# Fitting a helical minibinder to an HNH endonuclease

A loop asparagine, whose small amide can both donate and accept hydrogen bonds, sits beside a patch of isoleucines and aromatic rings on the target, an HNH endonuclease. A 65-residue minibinder presents two helices to this surface. All structures and binding effects described here come from computation, not experiment.

Target sequence: MIDIALKKLCRCGKVIDYNKRMCDECKNKYDKSKKESYKEYKKNRKDNREQKFYSSKEWIPVRDMVRRKYNNICLYSYYVNKEIKYCNVMHHIIELKENWDKRLDIDNLIPLSDKVHKIVHRAYDRSAKDKKEMQELLRELKRKYEKEFGTNLKS

Starting binder: MTIEELEENIEELEKMAEEFEKEIKELRKKGSKESKKQEKVYLKLYGKVMEKLEKLKQRLKELKQ

Folding the sequences together gives this model.
């Protein structure tokens, strides 16, 4: 036996079946709003985790050890610009948001000046190809330094 | 390069040379095998800074004649 369904008004004024919570249009808006709220929540959690990491007692000794390994200079300035500049930033070649597990990996760290750090980020933001090429360059700069100074230190 | 740009670069290199001198002094106090290795690297970098500094100072002198 099929009963005649009662009607009601959605909050937006559309006539809908009594057993529905909202019309399809309002349902879509609700679902979209929930999806966008979840995206914002995830973004804020990642930003908070990174802030805590940079002040953490596990990060600071690793950062300082890598900085000392490369004699406090920006490797990009040294090889690309032919200039000796102090490092101001320890850069993650594979970014924290890309792979959190590499956050303390010495092979993933390179000392840069603030100016160069901006150049690197611009390349990362331009395209996936430019990001990959910059990451390969940064790894090559580390290898060049090890070859020049690791081999030239005769003890 | 302008006189002003040259003076800025010289000042920056002088500061860096001073910081490298501090690092060398601290490494000499430690005296370990690893510290002596690091000292040699800093001495090489210091030499490069001083070489560049000499060239810029000579160029500044020429421009101010």
């Amino acid at each position: 036996m099929i009963d005649i369904a009662l009607k009601k008004l959605c909050r937006c004024g559309k006539v809908i079946d009594y057993n529905k919570r909202m019309c399809d249009e309002c349902k879509n808006k609700y679902d979209k709003s929930k999806k966008e709220s979840y995206k914002e929540y995830k973004k804020n959690r990642k930003d908070n985790r990174e802030q805590k990491f940079y002040s953490s007692k596990e990060w600071i000794p690793v950062r300082d050890m890598v900085r000392r390994k490369y004699n406090n200079i920006c490797l990009y300035s040294y090889y690309v610009n032919k200039e000796i500049k102090y490092c101001n930033v320890m850069h993650h070649i594979i970014e924290l948001k890309e792979n959190w597990d590499k956050r303390l990996d010495i092979d993933n760290l390179i000392p840069l000046s603030d100016k160069v750090h901006k150049i690197v980020h611009r390349a990362y933001d331009r395209s996936a190809k430019d990001k990959k090429e910059m990451q390969e360059l940064l790894r090559e700069l580390k290898r060049k330094y090890e070859k020049e100074f690791g081999t030239n230190l005769k003890s | 390069m302008t006189i002003e740009e040259l003076e800025e670069n010289i000042e920056e290199l002088e500061k860096m040379a001073e910081e490298f001198e501090k690092e060398i002094k601290e490494l000499r106090k430690k005296g370990s095998k690893e510290s002596k290795k690091q000292e040699k690297v800093y001495l090489k970098l210091y030499g490069k800074v001083m070489e560049k500094l000499e060239k810029l100072k000579q160029r500044l002198k020429e421009l101010k004649q």

Binder helix 1 lies along target I84, K85 and Y86, while helix 2 crosses the asparagine, N71, and reaches F149. Every residue numbered above 65 below is the target's, and the rest are the binder's. Each mutant is built from and compared with the reference, the best design so far.

## 1. Y42H

Carrying Y42H, the binder is predicted to attach less firmly. The helix 2 tyrosine rests against target N71 and hydrogen-bonds to N72, whereas histidine only grazes N71, probably for lack of reach. Binder F20 also loses I73.

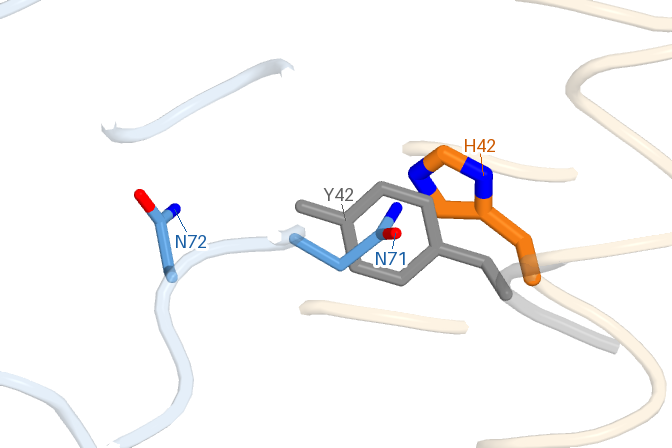
Y42H is shown with the old side chain in gray, the new in orange, and target N71 and N72 in blue. Dashes in these pictures mark polar contacts in a single prediction; only those that persist from model to model count as bonds in the text.

## 2. K37E/K48R

The computed effect of K37E/K48R on binding is unfavorable. Arginine keeps the contact with target I84 and adds packing and a hydrogen bond to Y78, but glutamate gives up K37's contact with L153. Neither mutation can be blamed alone.

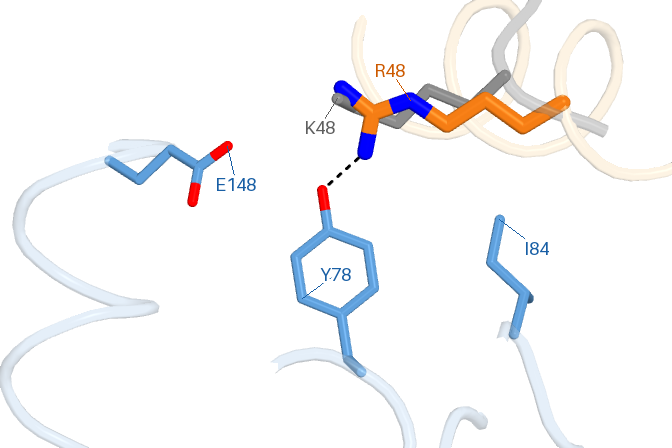
K48R appears with target Y78, I84 and E148.

## 3. L43K

Under L43K, the modelled interface becomes stronger, and this mutant becomes the reference. Neither side chain at this helix 2 position steadily touches the target, and binder L45 loses I73, so the contacts do not explain the gain.

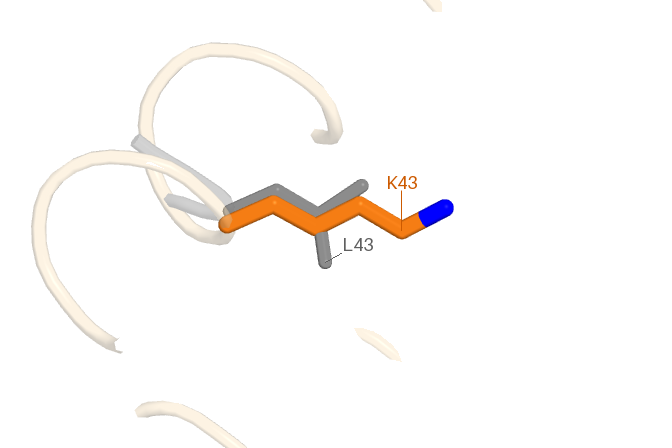
L43K is shown with no target residue near enough to draw.

## 4. K44E/L45E

In predicted binding, K44E/L45E falls far short of the reference, and the mutant cannot be placed reliably. In the reference, K44 forms a salt bridge with target E148 and leans on F149, while L45 covers N71 and Y78. The glutamates plausibly repel E148 and bury a charge.

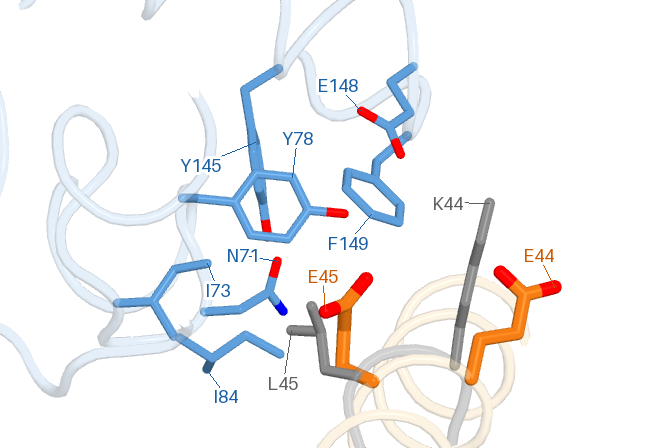
K44E/L45E is overlaid on the earlier pose, near target N71, Y78, E148 and F149.

## 5. L45Y/K48F

If the binder undergoes L45Y/K48F, its complex is expected to form less readily. Tyrosine retains leucine's partners, adds target I73 and I84, and hydrogen-bonds to Y145 and the Y70 backbone. Phenylalanine adds K82 and E83 to lysine's Y78 and I84.

On helix 1, E19 gains a hydrogen bond to Y86, but M16 loses K85 and F20 loses I73. The bulky rings may win local contacts at the expense of the overall fit.

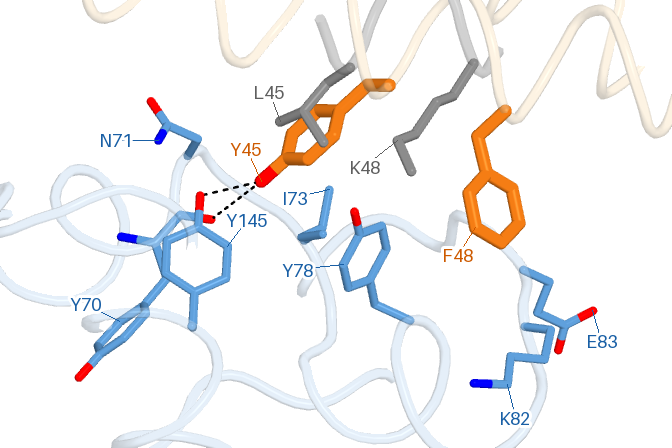
L45Y/K48F is drawn among target Y70, N71, Y78, K82, E83 and Y145.

## 6. V49W

Against the target, the V49W form is predicted to perform far worse than the reference. Valine on helix 2 nestles against target I84, while the mutant has no dependable bound arrangement. The indole is probably too large for the space.

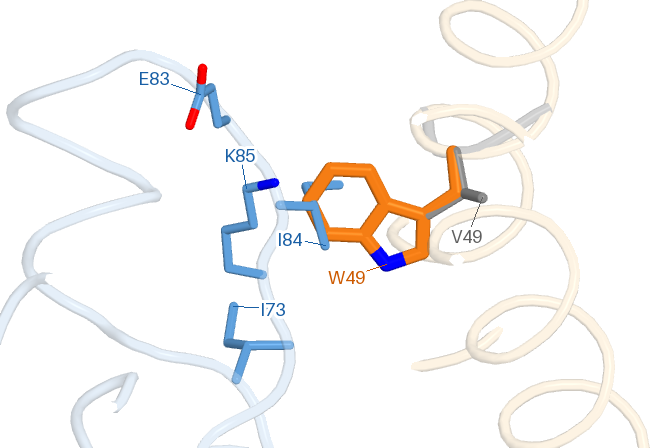
V49W is superimposed on the earlier pose beside target I73, E83, I84 and K85.

## 7. L45T

With L45T, the binder is expected to attach far less firmly. Leucine lies against target N71 and Y78, but with threonine no convincing complex emerges. A shorter, more polar side chain apparently cannot replace that packing.

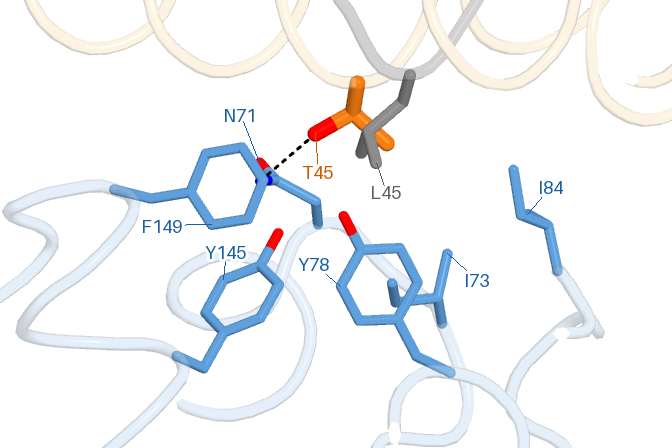
L45T appears with target N71, I73, Y78, I84, Y145 and F149.

## 8. V41L

For V41L, the computed verdict on binding is strongly unfavorable. Valine on helix 2 spans target N71 and F149, whereas leucine keeps only F149. Binder L45 also loses Y78, although E12 gains packing against K85. One extra carbon seems enough to disturb a close fit.

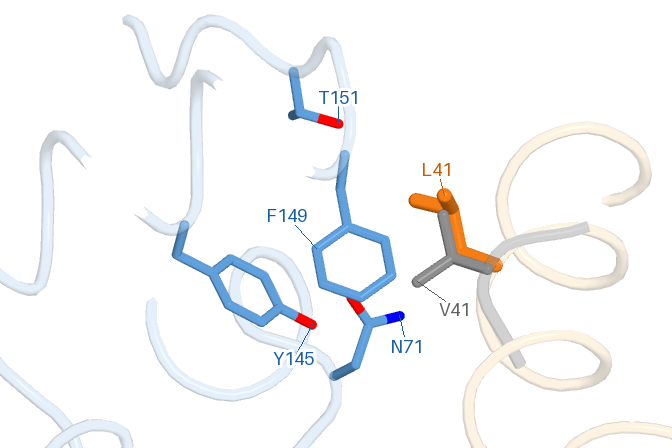
V41L is shown beside target N71, Y145, F149 and T151.

## 9. A17T/K37H

Under A17T/K37H, the interface is predicted to strengthen, and both mutations are kept. K37 has no steady partner in the reference, but histidine hydrogen-bonds to the target F149 backbone. Binder L45 meanwhile trades Y78 for I73. Position 17 on helix 1 makes no lasting contact either way, so the new bond is a plausible cause, though it is not tested alone.

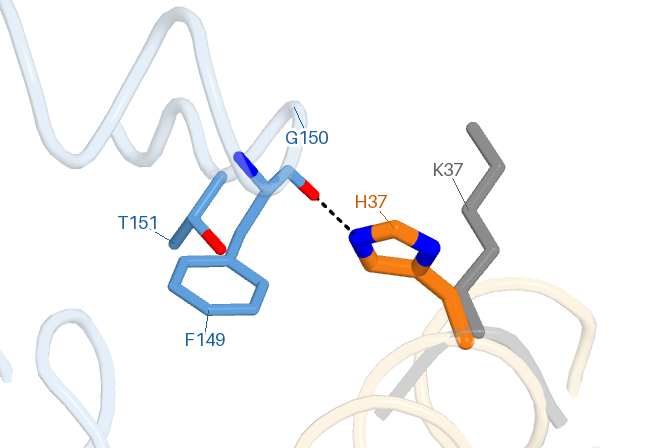
K37H is drawn with target F149, G150 and T151.

## 10. V41W/V49Y

The V41W/V49Y mutant's modelled binding greatly underperforms the reference, and its placement is uncertain. V41 had fitted against target N71 and F149, and V49 against I84. Large rings likely hold the helix away from these surfaces.

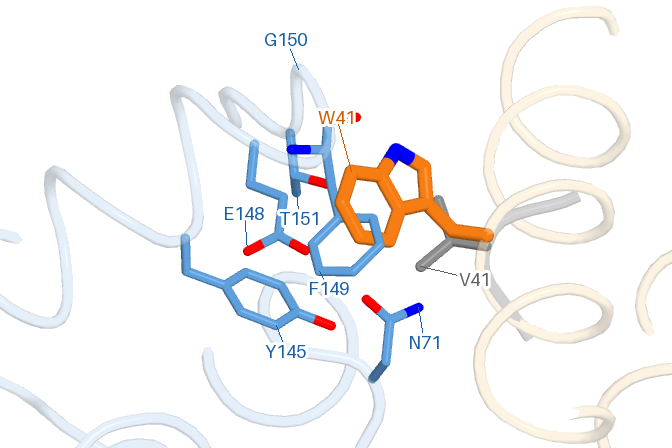
V41W is laid onto the earlier pose near target N71, Y145, E148 and F149.

## 11. E34D/Q38M

After E34D/Q38M, the complex is predicted to form far less readily. Binder Q38 hydrogen-bonds to target N71, while methionine, lacking the amide, merely brushes R68, K69 and N71. Position 34 exchanges a faint contact with L153 for one with N152. The lost bond is the likelier cause, but the effects are not separated.

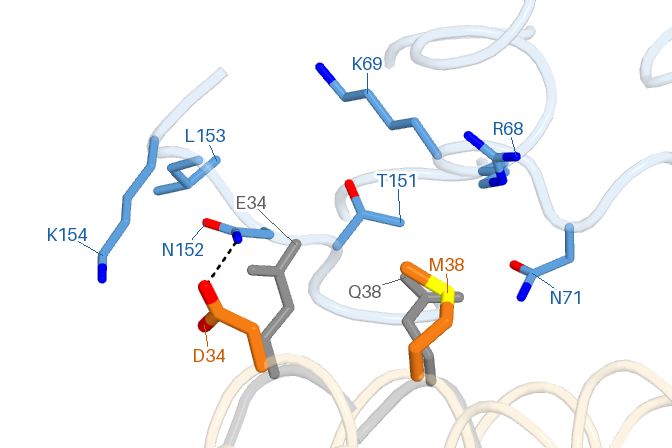
E34D/Q38M appears near target R68, K69, N71, N152 and L153.

## 12. Y42S/L45I

The Y42S/L45I form is computed to bind worse than the reference. Serine hydrogen-bonds to target N71, replacing tyrosine's packing there and its bond to N72. Isoleucine keeps N71 but exchanges I73 for Y145 and F149. Binder V41 loses N71 and K48 loses I84, suggesting that helix 2 sits less well.

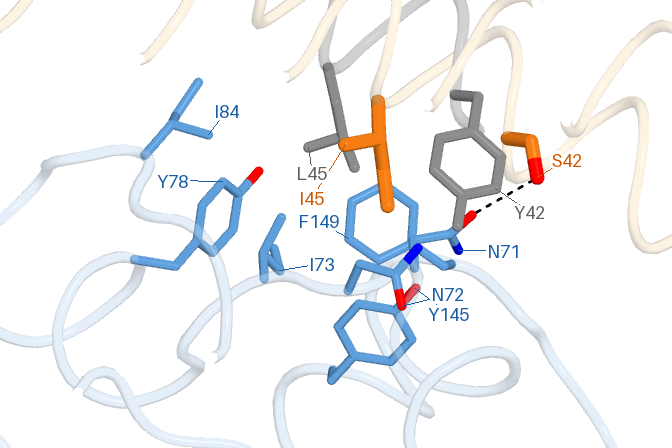
Y42S/L45I is shown with target N71, N72, I73, Y145 and F149.

## 13. Q38T/V49L

Carrying Q38T/V49L, the binder is predicted to hold on far less firmly. Leucine preserves valine's contact with target I84, but threonine loses glutamine's bond to N71, perhaps because it is too short.

Binder Y42 also loses its bond to N72, L45 leaves N71, and F20 leaves I73. New links from E19 to Y86, H37 to L153 and K44 to E148 do not compensate.

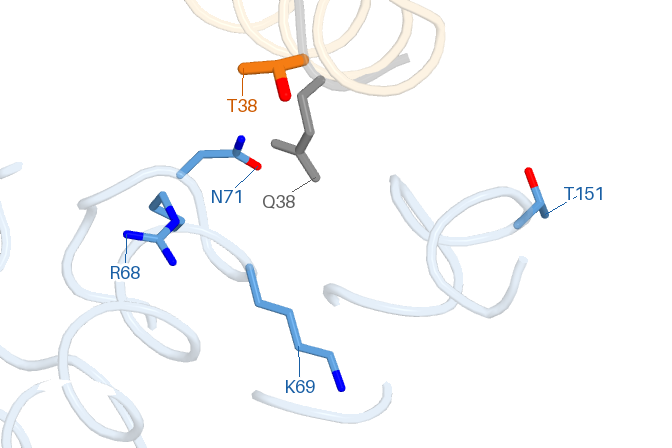
Q38T is drawn beside target R68, K69, N71 and T151.

## 14. K52L/L56Y

The predicted effect of K52L/L56Y on binding is favorable, and the pair joins the reference. Neither original helix 2 residue steadily meets the target. Now L52 settles against E83 and I84, while Y56 skims E83.

Binder N9 gains a hydrogen bond to K85, K44 a salt bridge to E148, and L45 contact with Y78, although F20 loses I73 and K48 loses I84. Extending the nonpolar surface around I84 may help, but neither mutation earns sole credit.

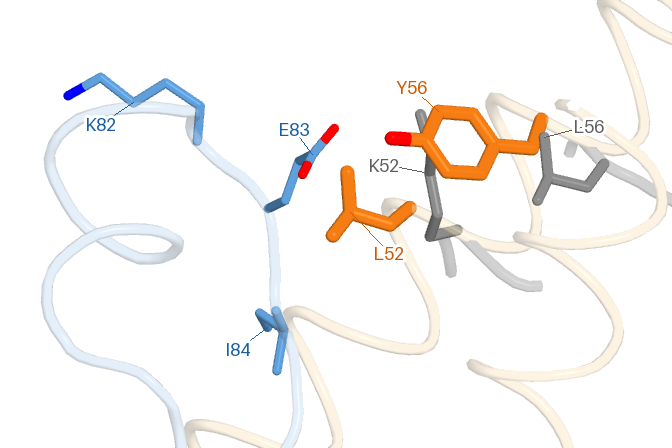
K52L/L56Y appears with target K82, E83 and I84.

## 15. K15D/L45G

In computed binding, K15D/L45G trails the reference by a wide margin. Position 15 on helix 1 only grazes target Y86 before and after. Glycine removes leucine's packing against N71, I73 and Y78, probably leaving a cavity. Binder Q38's bond to N71 and K44's salt bridge also disappear, and new contacts from L13, F20 and K44 do not make up the difference.

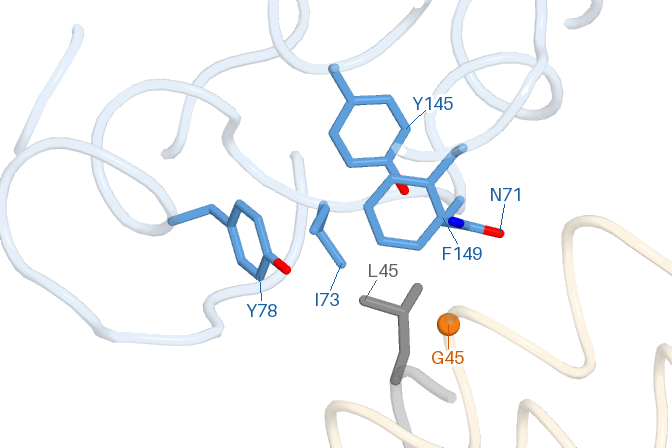
L45G is shown among target N71, I73, Y78, Y145 and F149.

## 16. K15S/V49A

With K15S/V49A, the complex is expected to form more readily, and both mutations are retained. Serine turns lysine's glancing contact with target Y86 into a hydrogen bond, while alanine scarcely reaches valine's partner, I84.

Binder E12 gains packing against K85 and Y86 and a bond to the Y86 backbone, although E19 loses Y86, Y42 its bond to N72, and L45 its contact with I73. The smaller side chains may together let helix 1 settle against the loop.

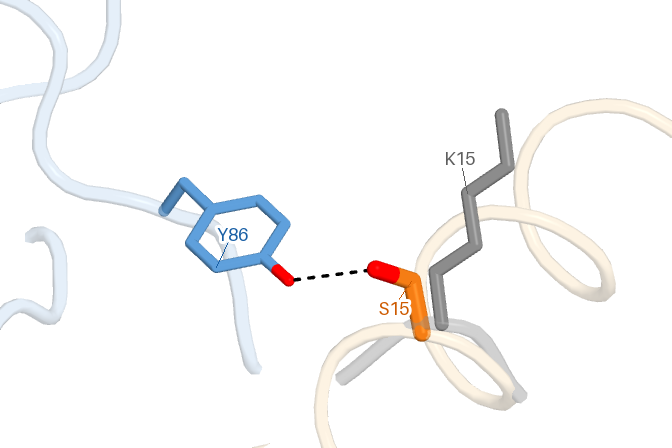
K15S is drawn next to target Y86.

## The resulting design

The best design is mutant 16, which carries K15S/A17T/K37H/L43K/V49A/K52L/L56Y and is predicted to bind far better than the starting binder, with a confidently modelled interface.

Final binder: MTIEELEENIEELESMTEEFEKEIKELRKKGSKESKHQEKVYKKLYGKAMELLEKYKQRLKELKQ

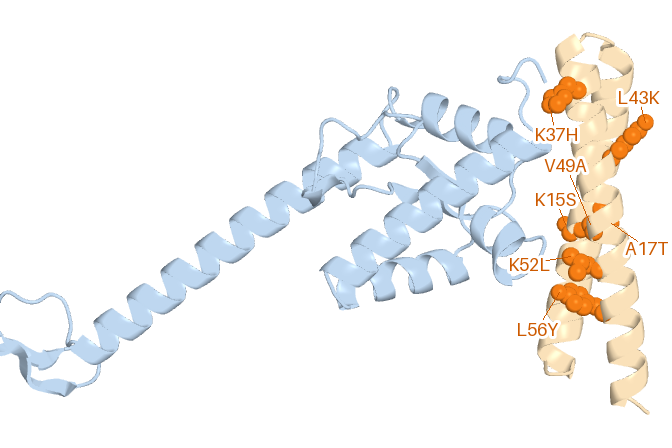
The whole final complex shows the target in pale blue, the binder in pale orange, and side chains that differ from the start as orange spheres.

## What this target wants

On binder helix 2, the predictions favor closely sized nonpolar residues: valine at 41 against target F149 and leucine at 45 against N71 and Y78. Around target N71 they favor glutamine at 38 for its hydrogen bond and tyrosine at 42 for its packing. Lysines remain at 44 and 48, resting against F149 and Y78.

At the edges, the favored designs place histidine at 37 by the target F149 backbone, leucine at 52 against E83 and I84, and serine at 15 by Y86, though each arrives paired with another mutation. Binder N9 and E12 supply polar partners for K85, while M16 and F20 cover I84.

The predictions argue against enlarging position 41, exceeding alanine or valine in size at 49, replacing leucine at 45, or removing the amide at 38. Additional contacts are worth little if they disturb this central fit.